Student: The target is the Stage 0 sporulation protein A homolog from Heliobacterium.

Target sequence: MPKKVLIVDNSQFMRLLLKKMLIGTEYVVHEASSGSEAIYLWKSIQPDIATVDISMPEMDGFETIKAIKVLYPGAKIIVCSARNHESTVDDALRAGAVDYLVKPITKEKLLSMLKKIL

Starting nanobody, numbered sequentially: QVQLVESGGGSVQAGGSLRLSCAASGSNFTLIGVGWFRQAPGKEREGVAALNVEEGSTYYANSVKGRFTVSLDNAKNTVYLQMNSLKPEDTALYYCAAVVLRYLRSGPYIYKLYWGQGTQVTVSA

This is the structural model for those sequences.
């Protein structure tokens, strides 16, 4: 079965960028433009992994991760952030993320991370 | 606006039992899931049990599996944590967290996470 990746980011440009990195791979890509949309879609998509952007000022990415982990404790979530401050990494892991990627994200880094976790 | 109130904490000797309650109140919401978390002094908060209401599935941390049971009274919007065979290491402040779906006037689905204030559980040797 192909692995399903849910990309959660309010920026259409960023979602397109990450989606293009996965073109031609074995991954099936789905998108959500908000934390609420991600939670809503989780039941129907049942993604094998999600990337959640927390760099956006309007999006409560940590609360989104926490909510998903309440509903789906086995959920695998990678946090994406423009900054790799030590406190941000700690907060991501405490929210229940399995790992963390710092922007700008390269195709190599994304694929390496997905292969490691999946 | 949703409010969570925990109750049922207290002191008990090792081997004893307690039942915690998490009552959700408010208007225009549907309860989607509830998690129980605990934080002991000097330790990080950890998840101990969860209930996904839509799927009817439950989760238990390895440290409490077989001893704790989560359940729901849907009519009362109240989630319970039955804690049996309690150990001193179960001593902590216990919180519930609820994922709810809020209804908006013309709305998209709005999911929100709410936290209770916590209830203390103390297990003496």
């Amino acid at each position: 079965m192909p692995k399903k990746v849910l990309i959660v980011d309010n920026s259409q440009f960023m979602r397109l960028l990450l989606k293009k990195m996965l073109i031609g791979t074995e991954y099936v890509v789905h998108e959500a433009s908000s934390g609420s949309e991600a939670i809503y879609l989780w039941k129907s998509i049942q993604p094998d992994i999600a990337t959640v952007d927390i760099s956006m000022p309007e999006m409560d990415g940590f609360e989104t991760i926490k909510a998903i982990k309440v509903l789906y404790p086995g959920a695998k979530i990678i946090v994406c952030s423009a900054r790799n401050h030590e406190s941000t990494v700690d907060d991501a892991l405490r929210a229940g993320a399995v790992d963390y990627l710092v922007k700008p994200i390269t195709k190599e880094k994304l694929l390496s991370m997905l292969k490691k976790i999946l | 606006q949703v409010q969570l109130v925990e109750s049922g904490g207290g002191s008990v000797q090792a081997g004893g039992s307690l039942r915690l309650s998490c009552a959700a109140s408010g208007s225009n919401f549907t309860l989607i899931g509830v998690g129980w978390f605990r934080q002991a002094p000097g330790k990080e908060r950890e998840g101990v049990a969860a209930l996904n209401v839509e799927e009817g599935s439950t989760y238990y941390a390895n440290s409490v599996k077989g001893r704790f049971t989560v359940s729901l009274d849907n009519a009362k919007n109240t989630v319970y944590l039955q804690m049996n065979s309690l150990k001193p290491e179960d001593t902590a402040l216990y919180y519930c967290a609820a994922v709810v779906l809020r209804y908006l006037r013309s709305g998209p689905y709005i999911y929100k996470l709410y936290w209770g204030q916590g209830t203390q559980v103390t297990v003496s040797a």

Tutor: All structures and binding outcomes here are computed, not measured.

Student: What does G35→T + Y59→F + V99→I do?

Tutor: Predicted affinity is far lower, with no reliable binding pose. In the parent, V99 in CDR3 rests on target A67, V70 and L71, G35 grazes V70, and Y59 meets P73. Enlarging both residues near V70 may crowd that helix.

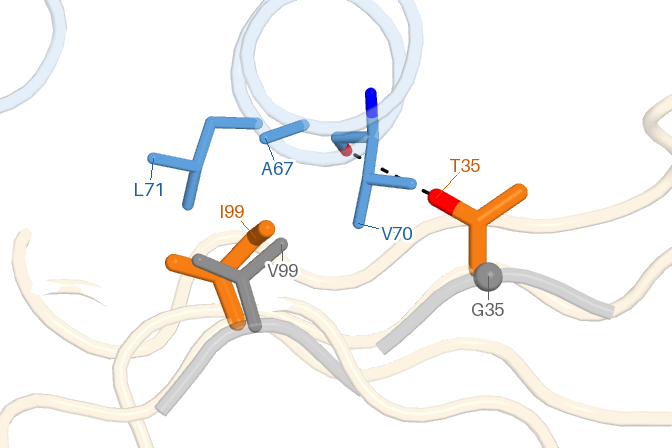
V99→I and G35→T beside target A67, V70 and L71, with old side chains gray, new ones orange and target residues blue. In every panel, a dashed line is a polar contact in that particular model; some don't hold up in repeat predictions, and the text doesn't count them.

Student: And I32→R + A50→T + N52→F + Y111→Q?

Tutor: This ranks far lower, and its placement is uncertain. The parent's I32 lies against target L71, N52 hydrogen-bonds to L71's backbone, and Y111 covers S36, I39 and Y40. Several contacts are at stake, so no single mutation can be blamed.

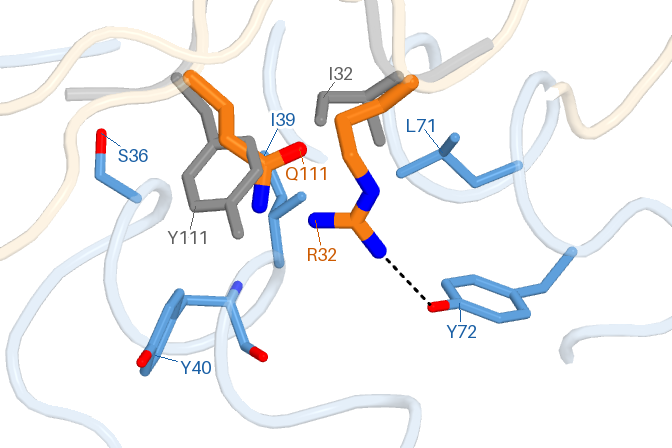
Y111→Q and I32→R with target S36, I39, Y40, L71 and Y72.

Student: What about N52→F + E54→Q, both in CDR2?

Tutor: It is predicted to bind much more weakly, without a dependable pose. Phenylalanine's ring cannot make N52's hydrogen bond, a plausible cause, though glutamine also removes a negative charge near target K43.

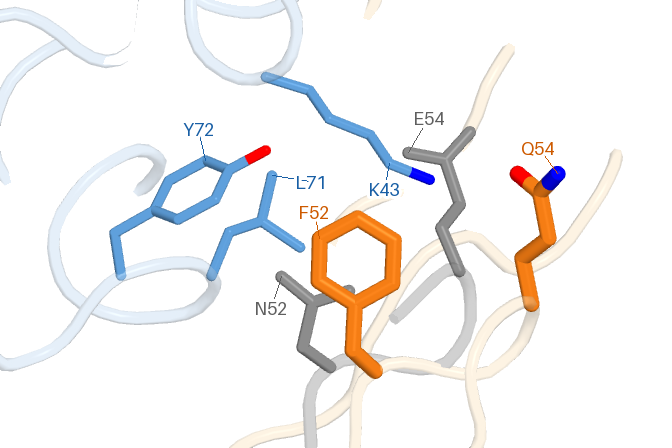
N52→F and E54→Q with target K43, L71 and Y72.

Student: How does V34→M + N52→M + V99→L + Y109→L fare?

Tutor: It ranks far lower and finds no convincing pose. Methionine cannot replace N52's hydrogen bond either, and longer side chains at 34 and 99 may fit poorly near target V70.

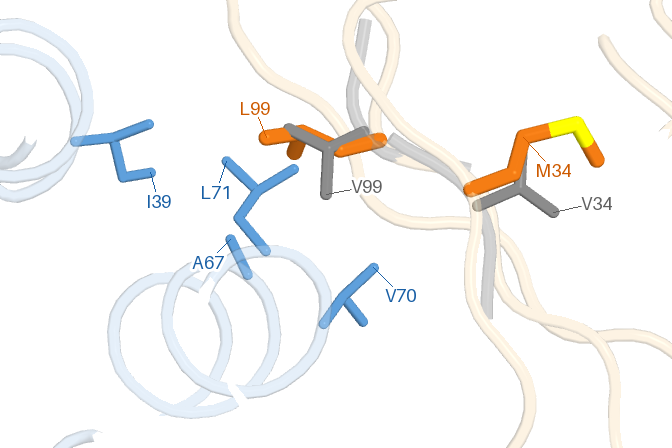
V99→L and V34→M with target I39, A67, V70 and L71.

Student: What happens with A50→I + Y111→M?

Tutor: Predicted affinity drops steeply, leaving the pose unresolved. A50 just reaches target V70 and P73, where isoleucine may be too bulky. Methionine, meanwhile, lacks the flat ring that Y111 lays against target I39 and Y40.

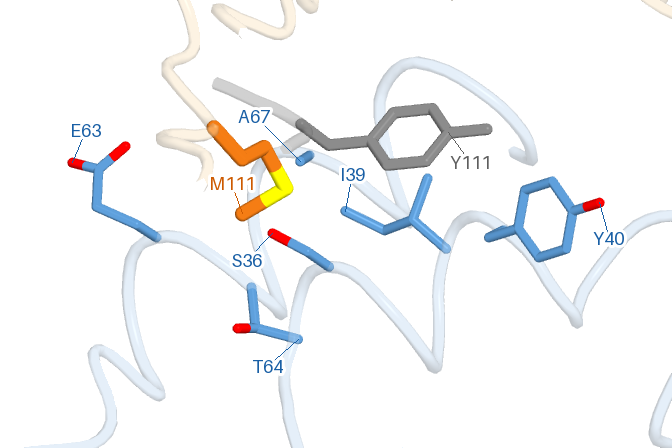
Y111→M with target S36, I39, Y40, E63, T64 and A67.

Student: And G33→N + N52→G?

Tutor: The variant ranks much lower, again with no trustworthy pose. It adds bulk in CDR1 where G33 skims target V70 and L71, and removes the side chain that bonds to L71's backbone. Either could matter.

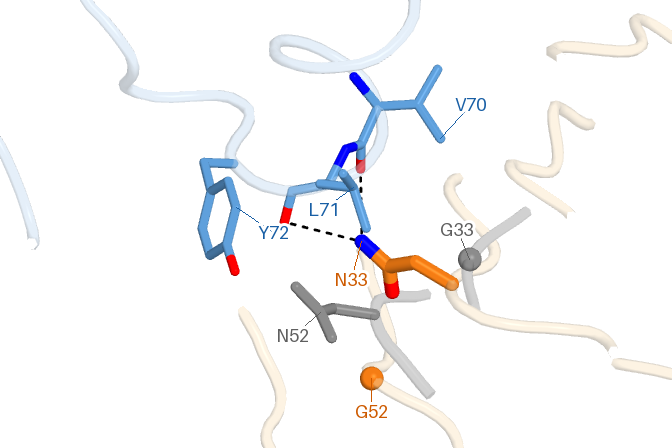
G33→N and N52→G with target V70, L71 and Y72.

Student: What about G35→L + I110→L + Y111→R?

Tutor: Binding is predicted to be far weaker, and no pose is credible. Leucine at 35 may crowd target V70, while arginine puts a charge on the largely nonpolar surface Y111 covers. The starting design remains the parent.

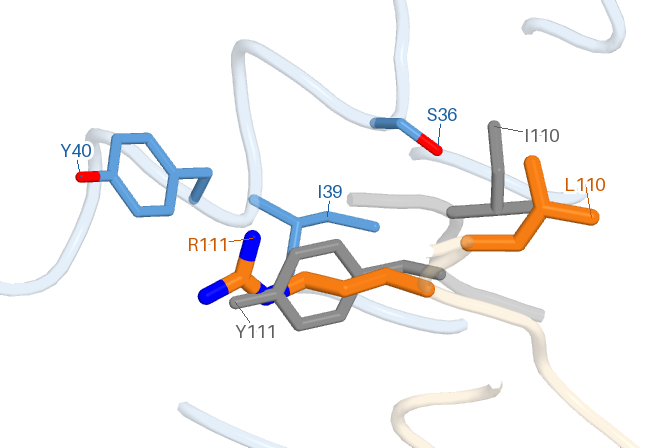
Y111→R and I110→L laid onto the parent's pose, with target S36, I39 and Y40.

Student: How about I32→E + G56→R + P108→R + Y109→E?

Tutor: This is predicted to bind more tightly and becomes the parent. Position 32 trades contact with target L71 for a salt bridge to target K43. Y111 also gains a hydrogen bond to that lysine, while E55 loses one to target Y72. Neither arginine makes a lasting contact, and E109 only brushes target S36. Charge pairing may explain the gain, but no mutation is isolated.

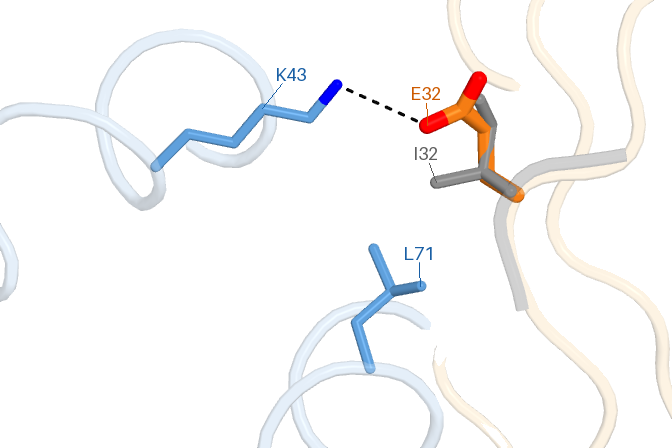
I32→E with target K43 and L71.

Student: What does E54→Q + K112→L + L113→Y do?

Tutor: It ranks far lower. In this parent E54 forms a salt bridge with target K43, which neutral glutamine cannot keep. Position 112 loses a faint contact with target E58, and tyrosine at 113 keeps target K66 and A67 but loses E63. Lost charge pairing and a poorer fit may both contribute.

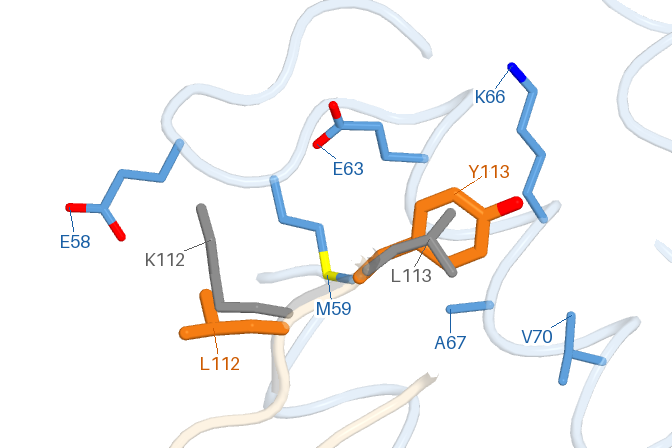
L113→Y and K112→L with target E58, M59, E63, K66, A67 and V70.

Student: And V34→I + Y111→P?

Tutor: Predicted affinity is much lower. Isoleucine grazes target V70 as valine does, so proline is the likelier cause. With neither a backbone NH nor an aromatic ring, it loses the hydrogen bonds to target S36 and K43 and the contact with Y40. Elsewhere, framework E44 loses its salt bridge to target R94.

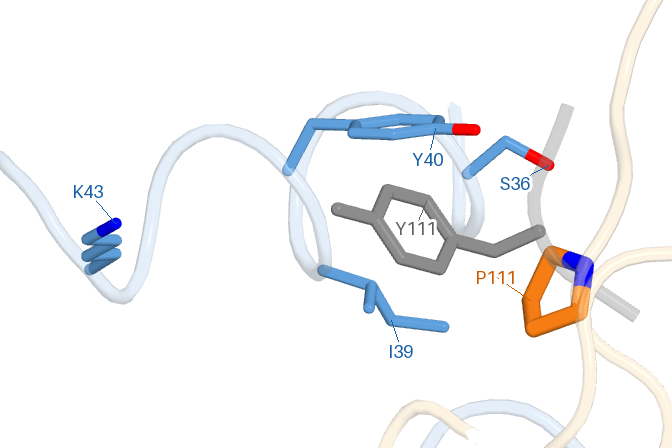
Y111→P with target S36, I39, Y40 and K43.

Student: What about T30→R + S106→G + E109→Y?

Tutor: The ranking is essentially unchanged, so the parent stays. R30 brings a like charge near target K43, position 109 swaps a light touch on target S36 for one on Y40, and 106 remains out of contact. These positions seem peripheral.

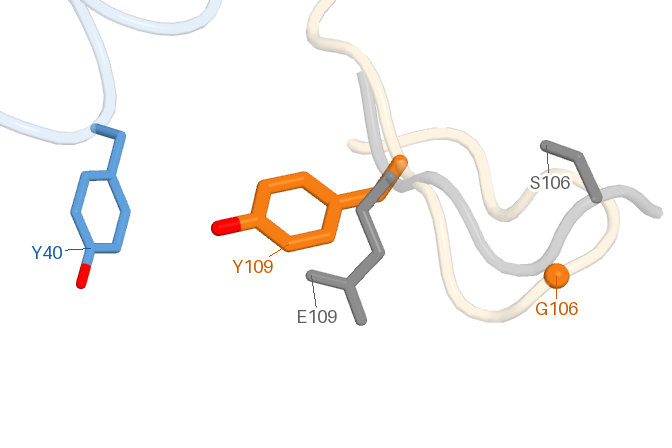
E109→Y and S106→G with target Y40.

Student: How does S57→T + Y59→S turn out?

Tutor: It ranks higher, and both mutations carry forward. Serine still sits against target P73, so a ring seems unnecessary at 59. Position 57 makes no stable contact either way, and E44 now lies near the like-charged target D91. The contacts don't explain the gain.

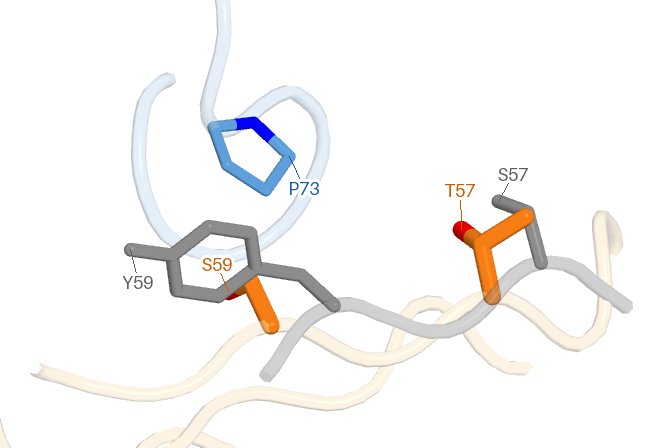
Y59→S and S57→T with target P73.

Student: And N28→G + G107→P + I110→S?

Tutor: Predicted affinity is higher, making this the new parent. Where G107 has no firm contact, proline settles against target Y40. Position 110 goes from brushing target S36 to bonding with it through the backbone, and R108 gains backbone hydrogen bonds with target S36 and E37. G28 stays out of contact. Proline's rigidity and the smaller serine may help CDR3 sit against this helix.

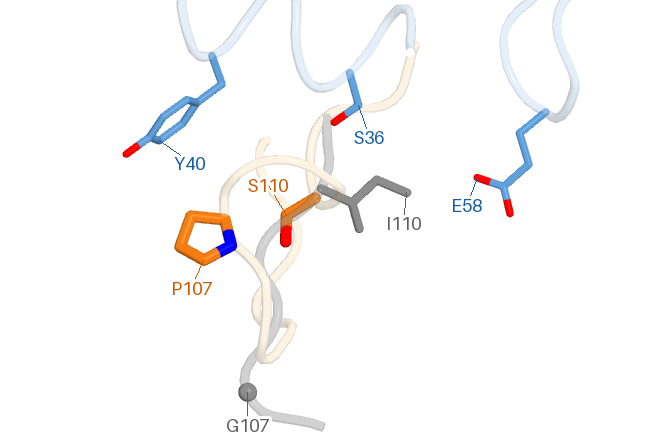
I110→S and G107→P with target S36, Y40 and E58.

Student: What happens with E32→W + E55→F + L113→I?

Tutor: It is predicted to bind far more weakly. E32, by now only grazing target L71, becomes a tryptophan against target K43. F55 skims that lysine and Y72, and I113 adds target K66 to E63 and A67. However, framework E44 and E46 lose their packing on target F62 and R94, respectively. Removing acidic groups near the lysine, or shifting the framework, may outweigh the added contacts.

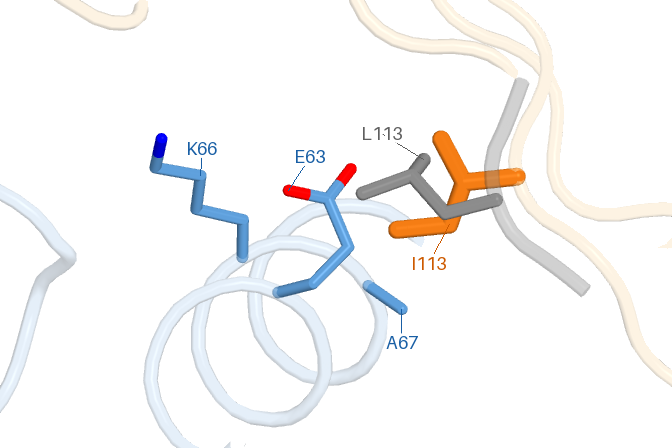
L113→I with target E63, K66 and A67.

Student: And P107→S + Y111→F?

Tutor: This ranks lower. F111 keeps tyrosine's contacts with target S36, I39 and Y40. Serine at 107, though, loses Y40, and R108's backbone bonds to target S36 and E37 disappear. That suggests proline holds the loop in place, although the missing tyrosine hydroxyl could also contribute.

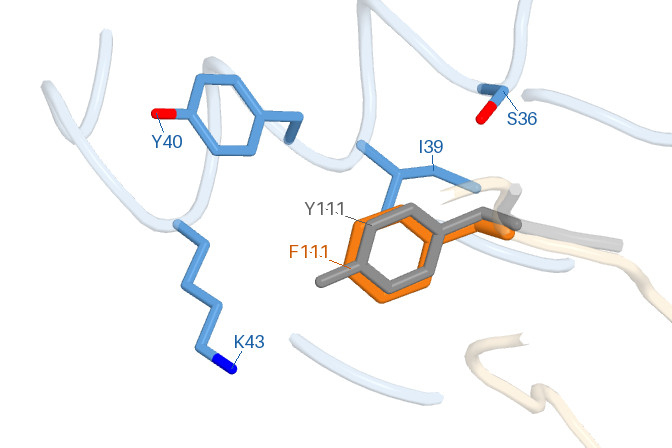
Y111→F with target S36, I39, Y40 and K43.

Student: Which design comes out best?

Tutor: The parent carrying N28→G + I32→E + G56→R + S57→T + Y59→S + G107→P + P108→R + Y109→E + I110→S. It ranks far higher than the start, with a confidently predicted interface.

Final sequence: QVQLVESGGGSVQAGGSLRLSCAASGSGFTLEGVGWFRQAPGKEREGVAALNVEERTTSYANSVKGRFTVSLDNAKNTVYLQMNSLKPEDTALYYCAAVVLRYLRSPRESYKLYWGQGTQVTVSA

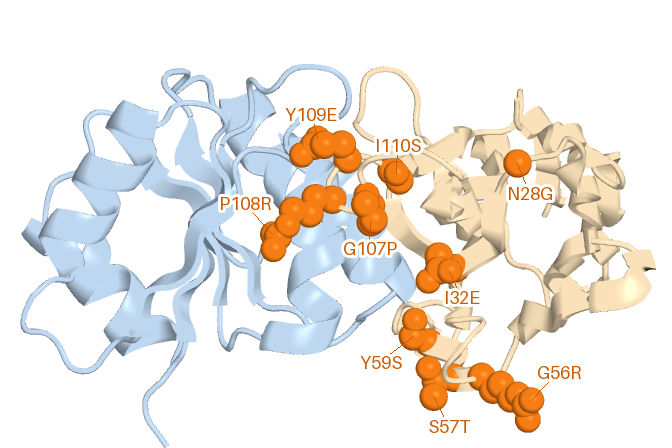
The final complex, with the target pale blue, the binder pale orange and side chains that differ from the start as orange spheres.

Student: So what does this target want from a binder?

Tutor: The predictions favor a close, nonpolar fit around target A67, V70 and L71, supplied by binder F37, A50, V99 and L113, with N52 bonding to L71's backbone and glycines kept at 33 and 35. Along target S36 to Y40, they favor proline at 107, backbone hydrogen bonds from 108, 110 and 111, and an aromatic ring at 111. Around the rim they favor complementary charges: binder E54 with target K43, E44 with K66, E46 with R94, and R108 with E37.

They disfavor added bulk near target V70, replacing binder N52 or Y111, and removing acidic residues near target K43. Since mutations always come in groups, each preference for a single position remains an inference.